Target, a YlxR domain-containing protein from Spiroplasma (possibly one domain of it): MIKKKEVLRKDIATGKMFPRNFLTRIVKNKKGEISVDLSYKAHGKGVYILLNEVSIKKLIQKSLLDRAYRTSINKNVYQKIEEELLALLKNE

Starting nanobody (VHH), numbered sequentially rather than by an antibody scheme: QVQLQESGGGLVQAGSSLRLACAATGSFFGIPKTGWYRQAPGKQRGMVAIIYRLRRIKYADSVKGRFTISRDNAKNTVYLQMNSLKPEDTATYYCHAVALLDVGGEIDLRPYWGQGTQVTVSS

Here is the predicted structure of the unmutated complex.
């Protein structure tokens, strides 16, 4: 039986490549709106992060969305994303 | 380090139900993937059900509609509810998890296996 090829994506917190199934997608749509994308199918530019408290803290402290999207991202967006990611940790 | 302890196996009649549990203990940030695999004597170990973080779930075709995988995050436990059991479900059932932990000062993923629990379904 042929093994299914795994799709790898970079985790923006560590810079390492992991199978996409282990990562949480954050998407920026063409209107510039940024959100957590649980479907992996939302239209827009996706970036990926391993979901844990350490990586979430680093995302905020090191402004990793600014780096990933190559633009300045408003603090209110970071607060929204942080809240969404922390909520996912609670509901796991 | 992570330890997986399986429970809930046994000998049952065809048509019966069993619930397997896989409890994770140890030091980890999270467990983004847990699955159940089974192996009958003389067969290769095969996937039964996988639950990823955020409730994304996969099943083997042979168990769809009969088996349900679920997670209780408060107990760090993943369950496999097995309904309408058949003799062909007879196997050793293994829990497999990919844990997120600190490896040498860096966050990484590591796989772990349980020791297995026997499920025997008689006709």
């Amino acid at each position: 039986m042929i093994k299914k090829k795994e799709v790898l994506r970079k985790d923006i917190a560590t810079g390492k490549m992991f199978p996409r199934n282990f990562l949480t997608r954050i998407v920026k749509n063409k209107k510039g709106e940024i959100s957590v994308d649980l479907s992996y199918k939302a239209h827009g530019k996706g970036v990926y992060i391993l979901l844990n408290e350490v990586s979430i803290k680093k995302l905020i402290q090191k402004s990793l969305l600014d780096r990933a999207y190559r633009t300045s991202i408003n603090k209110n967006v970071y607060q929204k994303i942080e809240e969404e990611l922390l909520a996912l940790l609670k509901n796991e | 380090q992570v330890q997986l302890q399986e429970s809930g196996g046994g000998l049952v009649q065809a048509g019966s139900s069993l619930r397997l549990a896989c409890a994770a203990t140890g030091s980890f940030f999270g467990i983004p993937k847990t699955g159940w695999y089974r192996q009958a004597p003389g067969k290769q170990r095969g996937m039964v059900a996988i639950i990823y973080r955020l409730r994304r779930i996969k099943y083997a075709d042979s168990v769809k509609g009969r088996f349900t995988i679920s997670r209780d995050n408060a107990k760090n436990t993943v369950y496999l509810q097995m309904n309408s059991l058949k003799p062909e479900d007879t196997a050793t059932y293994y829990c497999h998890a990919v844990a997120l932990l600190d490896v040498g000062g860096e966050i990484d993923l590591r796989p772990y296996w349980g020791q297995g629990t026997q499920v025997t379904v008689s006709s």

At the starting site, the binder's CDR2 met target N21, L51, L88 and E92, while CDR1 and CDR3 shared the helical residues F22 and V54. CDR3 also reached target K16, F18, L50 and N52. All complexes were modeled, so structures and binding outcomes alike were computed, not measured. Each variant was compared with the parent sequence, the best design at that point.

## Variant 1: Y52->T + L109->F

Y52 in CDR2 lay against target N21, and L109 in CDR3 against target F18 and F22. Predicted affinity was far lower. No reliable pose emerged, leaving the cause unresolved.

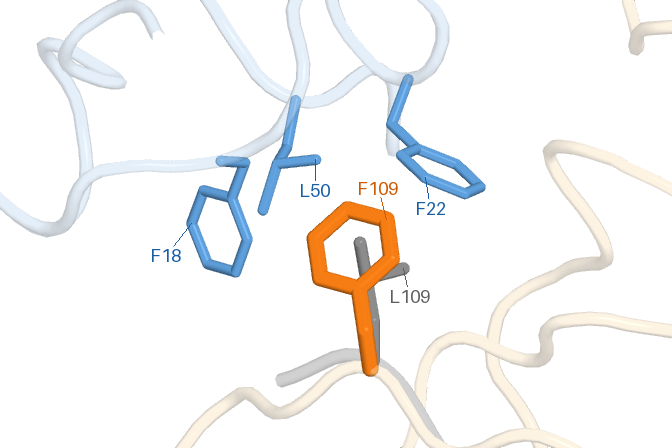
L109->F near target F18, F22 and L50, overlaid on the earlier pose (old side chain gray, new orange, target blue). These views use one predicted model apiece and draw its polar contacts as dashes; the text goes by what most predictions agree on, which may be fewer bonds.

## Variant 2: R53->I + V98->S

R53 in CDR2 formed a salt bridge with target E92 and hydrogen-bonded to the target's L51 backbone; V98 in CDR3 touched target F22. The pair was predicted to boost binding and became the parent sequence. I53 settled against target F22 and L23, S98 retained its contact, and binder Y52 also reached F22. Nonpolar burial may have outweighed the lost salt bridge.

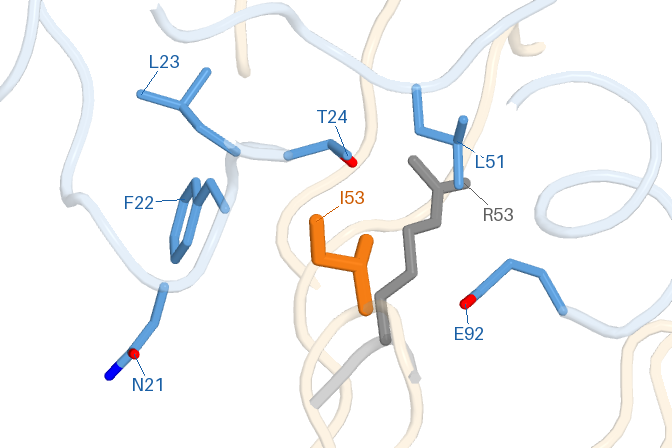
R53->I with target F22, L23, L51 and E92.

## Variant 3: Y52->F + R56->K

Y52 contacted target N21 and F22, while R56 in CDR2 hydrogen-bonded to target Y40 and the L38 backbone. This variant was expected to be a weaker binder. F52 kept both contacts, but K56 had no stable partner, suggesting that lysine could not reproduce arginine's reach and multiple hydrogen bonds.

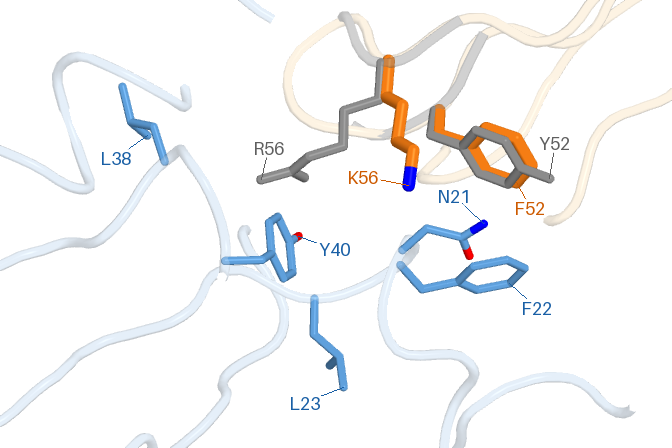
Y52->F + R56->K with target N21, F22, L38 and Y40.

## Variant 4: F29->Q + L54->I

F29 in CDR1 rested on target N52 and V54, and L54 in CDR2 on target L38 and L88. Predicted affinity was essentially unchanged, and the parent sequence stayed. Q29 only grazed its neighbors, while I54 moved to target N21, T24 and Y40. Gains and losses may have balanced.

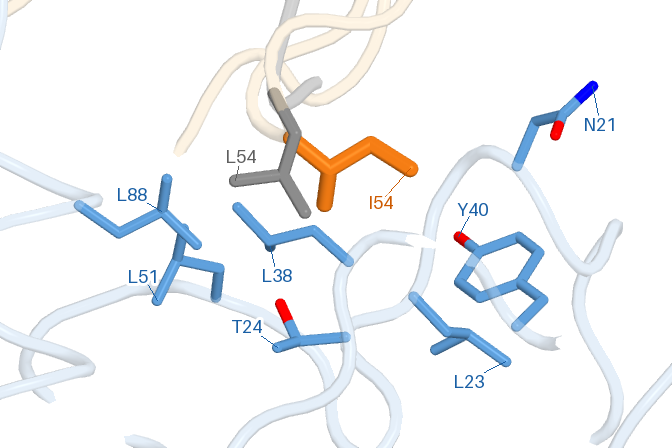
L54->I with target N21, T24, L38, Y40 and L88.

## Variant 5: Y52->A + R56->Q

Y52 bordered target N21 and F22, and R56 engaged target L38 and Y40. The changes were predicted to diminish binding sharply. No dependable pose was found; removing a ring and a charged hydrogen-bond donor together may have left CDR2 poorly anchored.

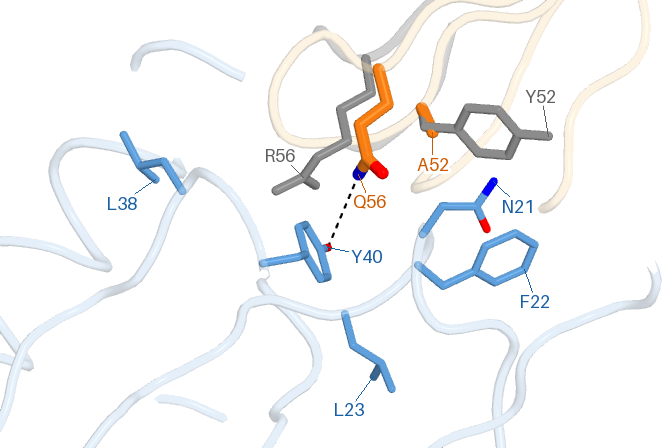
Y52->A + R56->Q with target N21, F22, L38 and Y40.

## Variant 6: L54->H + I107->L

L54 touched target L38 and L88, and I107 in CDR3 touched target V54 and bonded through its backbone to target K16. Predicted affinity was higher, and both changes were carried forward. L107 preserved those interactions. H54 kept leucine's contacts and added a hydrogen bond to target T24, so its polar ring plausibly suited this partly nonpolar pocket.

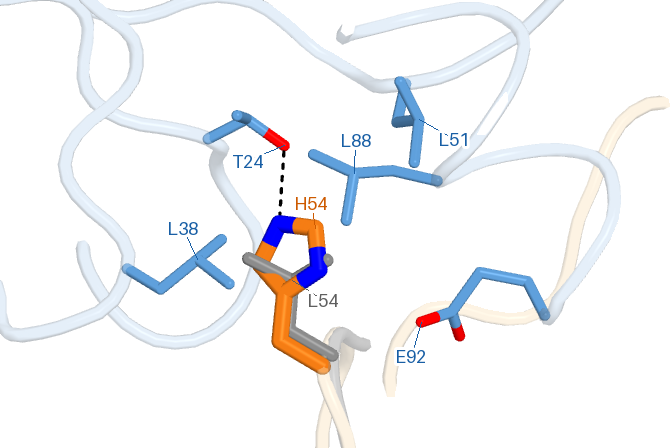
L54->H with target T24, L38 and L88.

## Variant 7: Y52->F + I53->R

Y52 lay on target N21 and F22, and I53 on target F22, L51 and E92. A much weaker binder was expected. F52 held its contacts, whereas R53 bonded to the target's L51 backbone without touching F22 or recovering the salt bridge. This hinted that position 53 preferred a hydrophobe, though the missing tyrosine hydroxyl could also have mattered.

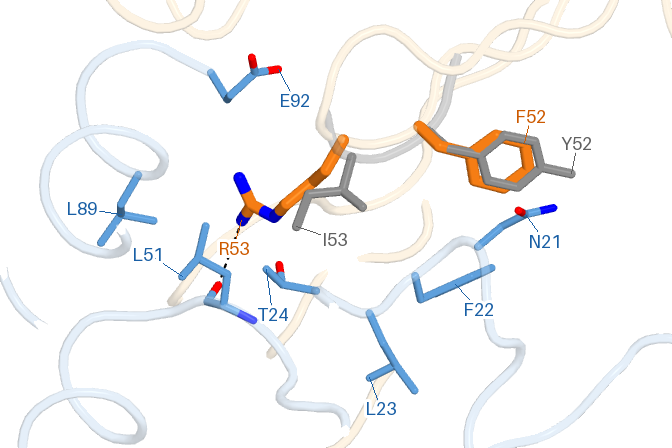
Y52->F + I53->R with target N21, F22, L51 and E92.

## Variant 8: H54->N + D108->I

H54 sat among target T24, L38 and L88, and D108 in CDR3 paired with target K16. Predicted affinity was much lower. The pose shifted, N54 merely brushed the pocket, and I108 found no lasting contact. Poorer pocket filling and the lost charge pair probably both contributed.

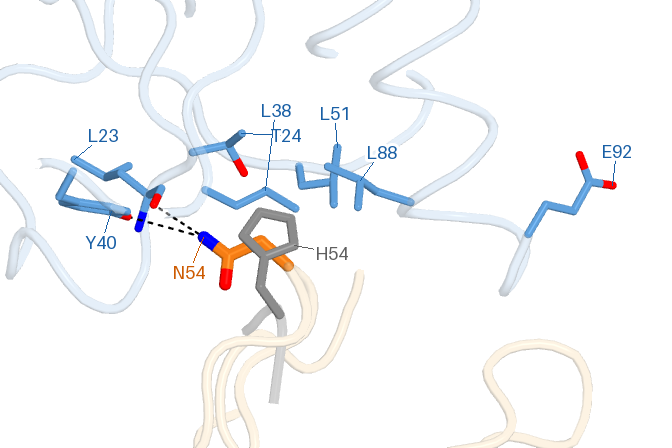
H54->N with target T24, L38 and L88.

## Variant 9: R56->Y + L107->F

R56 hydrogen-bonded to target Y40 and the N21 backbone; L107 touched target V54. Together the changes were predicted to diminish binding greatly. F107 additionally reached target L50 and N52, but Y56 only leaned on target N21, and binder I53 and H54 lost contacts. Extra CDR3 packing apparently could not offset a loosened CDR2.

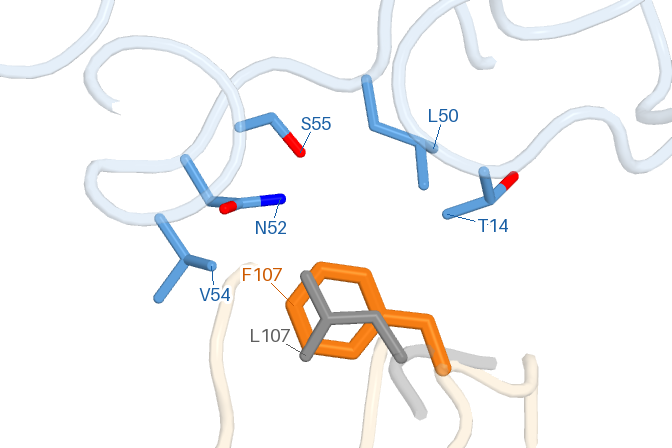
L107->F with target L50, N52 and V54.

## Variant 10: K33->R + Y52->G

K33 in CDR1 touched target F22, and Y52 touched target N21 and F22. Predicted affinity was about the same, so the parent sequence was retained. G52 made almost no contact, but R33 stayed on F22 and hydrogen-bonded to N21, possibly standing in for the missing ring.

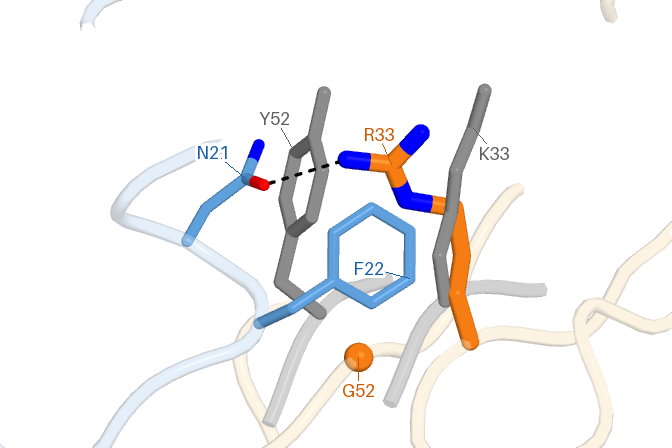
K33->R + Y52->G with target N21 and F22.

## Variant 11: S98->I + L109->I

S98 contacted target F22, and L109 contacted target F18 and F22. This variant was expected to be a stronger binder and replaced the parent sequence. Both isoleucines kept the same partners. Their branched, nonpolar side chains may have fitted the aromatic patch more closely, but neither change was tested alone.

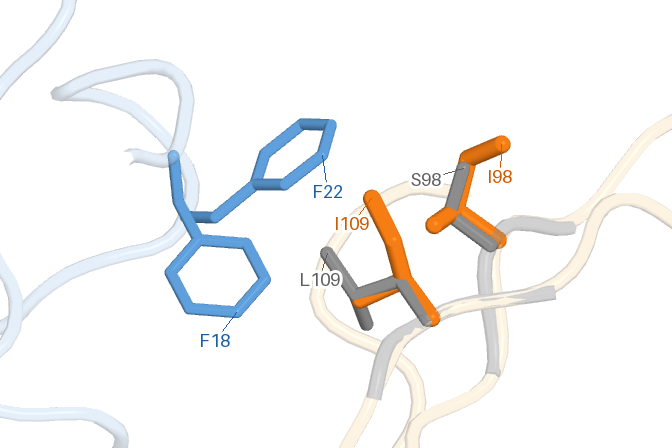
S98->I + L109->I with target F18 and F22.

## Variant 12: H54->K + I109->M

H54 bonded to target T24 beside L38 and L88, while I109 covered target F18 and F22. Predicted affinity was far lower, with no credible pose. Placing a charge beside the target's leucines may have been costly, although methionine's share was unknown.

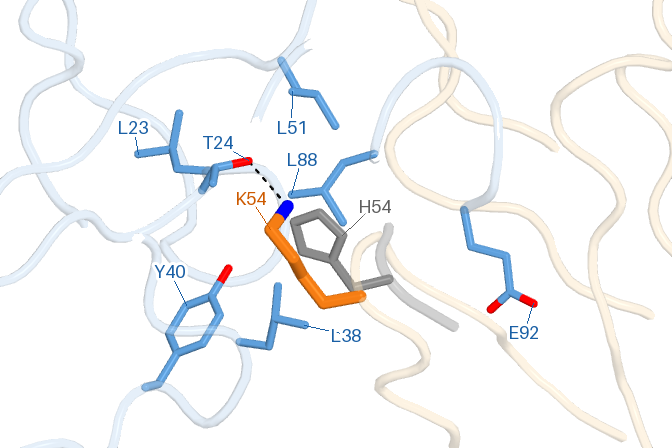
H54->K with target T24, L38 and L88.

## Variant 13: Y52->T + L100->G

Y52 met target N21 and F22, and L100 in CDR3 met target L50 and N52. The result was expected to be a far weaker binder. It adopted a different pose, with T52 disengaged and G100 scarcely reaching target F22. Losing packing in two loops likely destabilized the earlier arrangement.

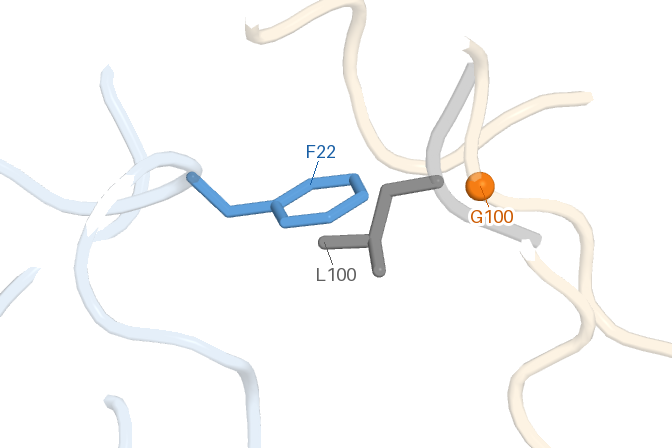
L100->G near target F22, with the old binder overlaid on the new pose.

## Variant 14: Y52->S + R55->N

Y52 contacted target N21 and F22, and R55 in CDR2 hydrogen-bonded to the target's N91 backbone. These changes were predicted to diminish binding. Both replacements only skimmed the target, probably being too short to maintain the earlier interactions.

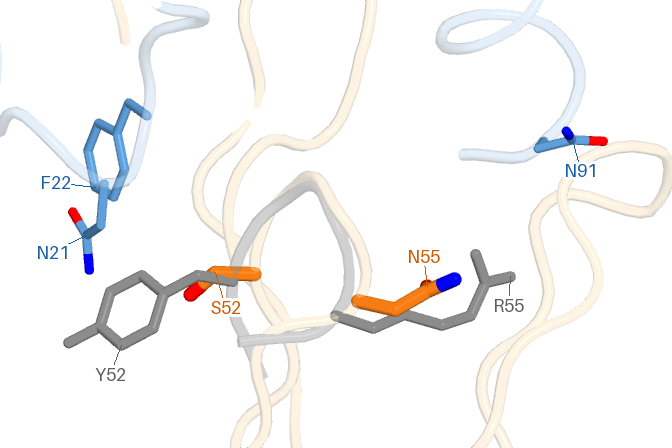
Y52->S + R55->N with target N21, F22 and N91.

## Variant 15: F29->M + I53->S

F29 touched target V54, and I53 touched target F22 and E92. Predicted affinity was markedly lower. M29 kept its contact, but S53 made hardly any, and binder H54 swapped its pocket for target N21 and Y40. Isoleucine may therefore have helped position its neighbor.

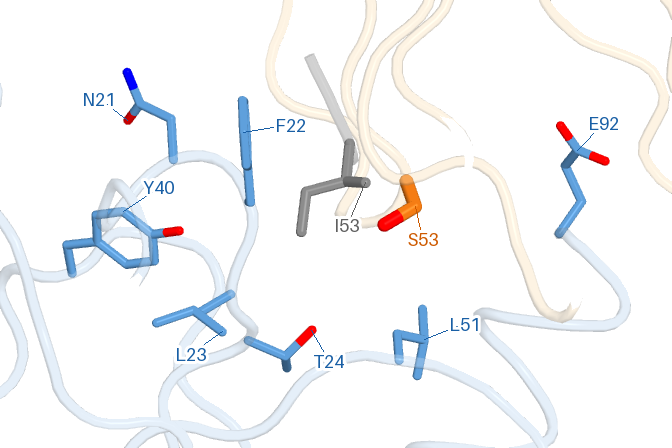
I53->S with target N21, F22, Y40 and E92.

## Variant 16: H54->V + I109->W

H54 engaged target T24, L38 and L88, and I109 lay on target F18 and F22. A substantially weaker binder was expected. W109 still touched both rings, but V54 of the binder reached only target T24. Valine seemed too small for the pocket and could not replace histidine's hydrogen bond; tryptophan's bulk may also have hurt.

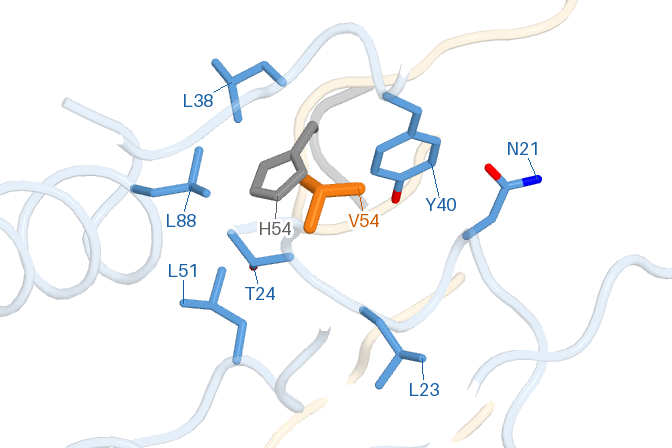
H54->V with target T24, L38 and L88.

## Variant 17: R55->G + I109->L

R55 bonded to the target's N91 backbone, and I109 contacted target F18 and F22. Predicted affinity was lower. L109 kept both partners, whereas G55 had none, consistent with a useful role for the arginine's hydrogen bond.

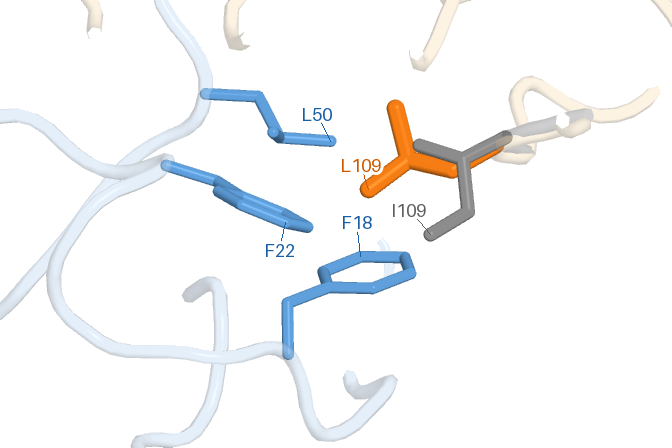
I109->L with target F18, F22 and L50.

## Variant 18: F29->L + I109->L

F29 rested on target V54, and I109 on target F18 and F22. This pair was predicted to diminish binding severely. L109 kept its contacts, L29 moved to target N52, and the binder's framework lost links from R71 to target E92 and from N73 to target N91. The contacts did not fully explain so large an effect from conservative changes.

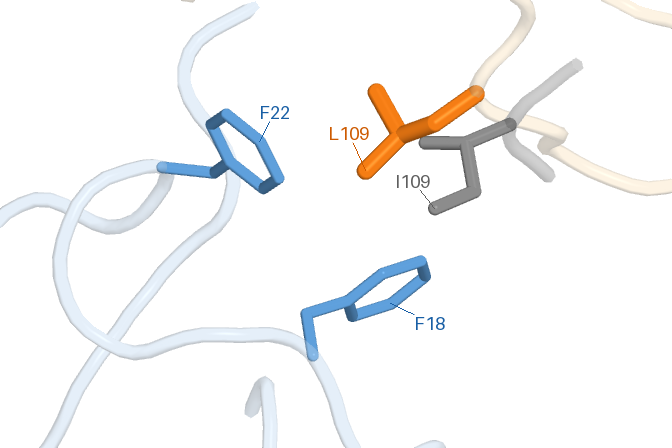
I109->L with target F18 and F22.

## Variant 19: Y52->R + E106->L

Y52 touched target N21 and F22, and E106 in CDR3 formed a salt bridge with target K16. Predicted affinity was much lower. The pose shifted, R52 had no steady partner, and L106 only grazed K16. The loss of both ring packing and a charge pair was the likely cause.

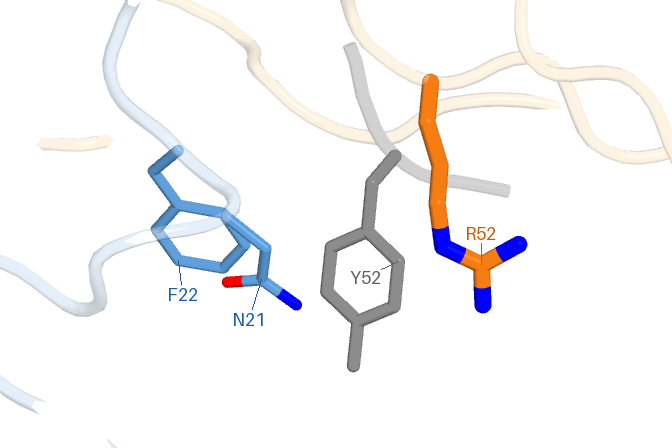
Y52->R with target N21 and F22.

## Final design

Variant 11 was the best overall, carrying R53->I + L54->H + V98->I + I107->L + L109->I. Its predicted affinity was far higher than the starting design's, and its interface was modeled with confidence.

Final sequence: QVQLQESGGGLVQAGSSLRLACAATGSFFGIPKTGWYRQAPGKQRGMVAIIYIHRRIKYADSVKGRFTISRDNAKNTVYLQMNSLKPEDTATYYCHAIALLDVGGELDIRPYWGQGTQVTVSS

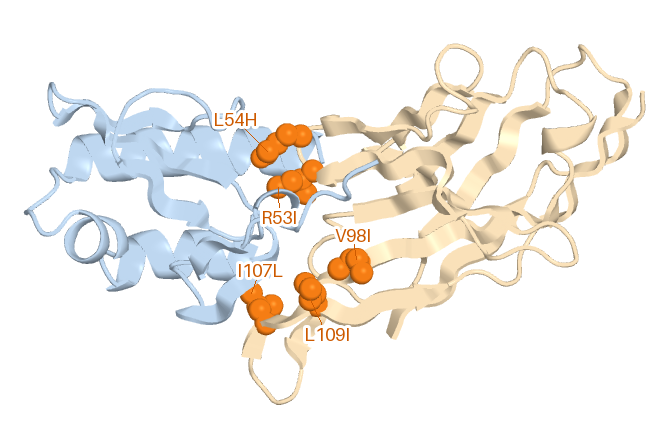
The final complex, with the target pale blue, the binder pale orange and side chains differing from the start as orange spheres.

Because changes came in pairs, individual preferences remained inferences. The predictions favored nonpolar cover for the target's F18 and F22 patch, with isoleucine at binder positions 53, 98 and 109, supported by P32, K33 and Y52. Binder F29, L100 and L107 covered the target's L50, N52 and V54 surface. At binder position 54, histidine was favored, both meeting target L38 and L88 and bonding to T24.

Around this core, the models favored arginines at binder positions 55 and 56 for hydrogen bonds to target N91, N21 and Y40, acidic residues at 106 and 108 opposite target K16, and framework R71 and N73 near target E92. They argued against arginine or serine at 53, small or charged residues at 54, and removal of those arginines or acids. Replacing Y52 escaped a predicted penalty only when glycine was paired with K33->R.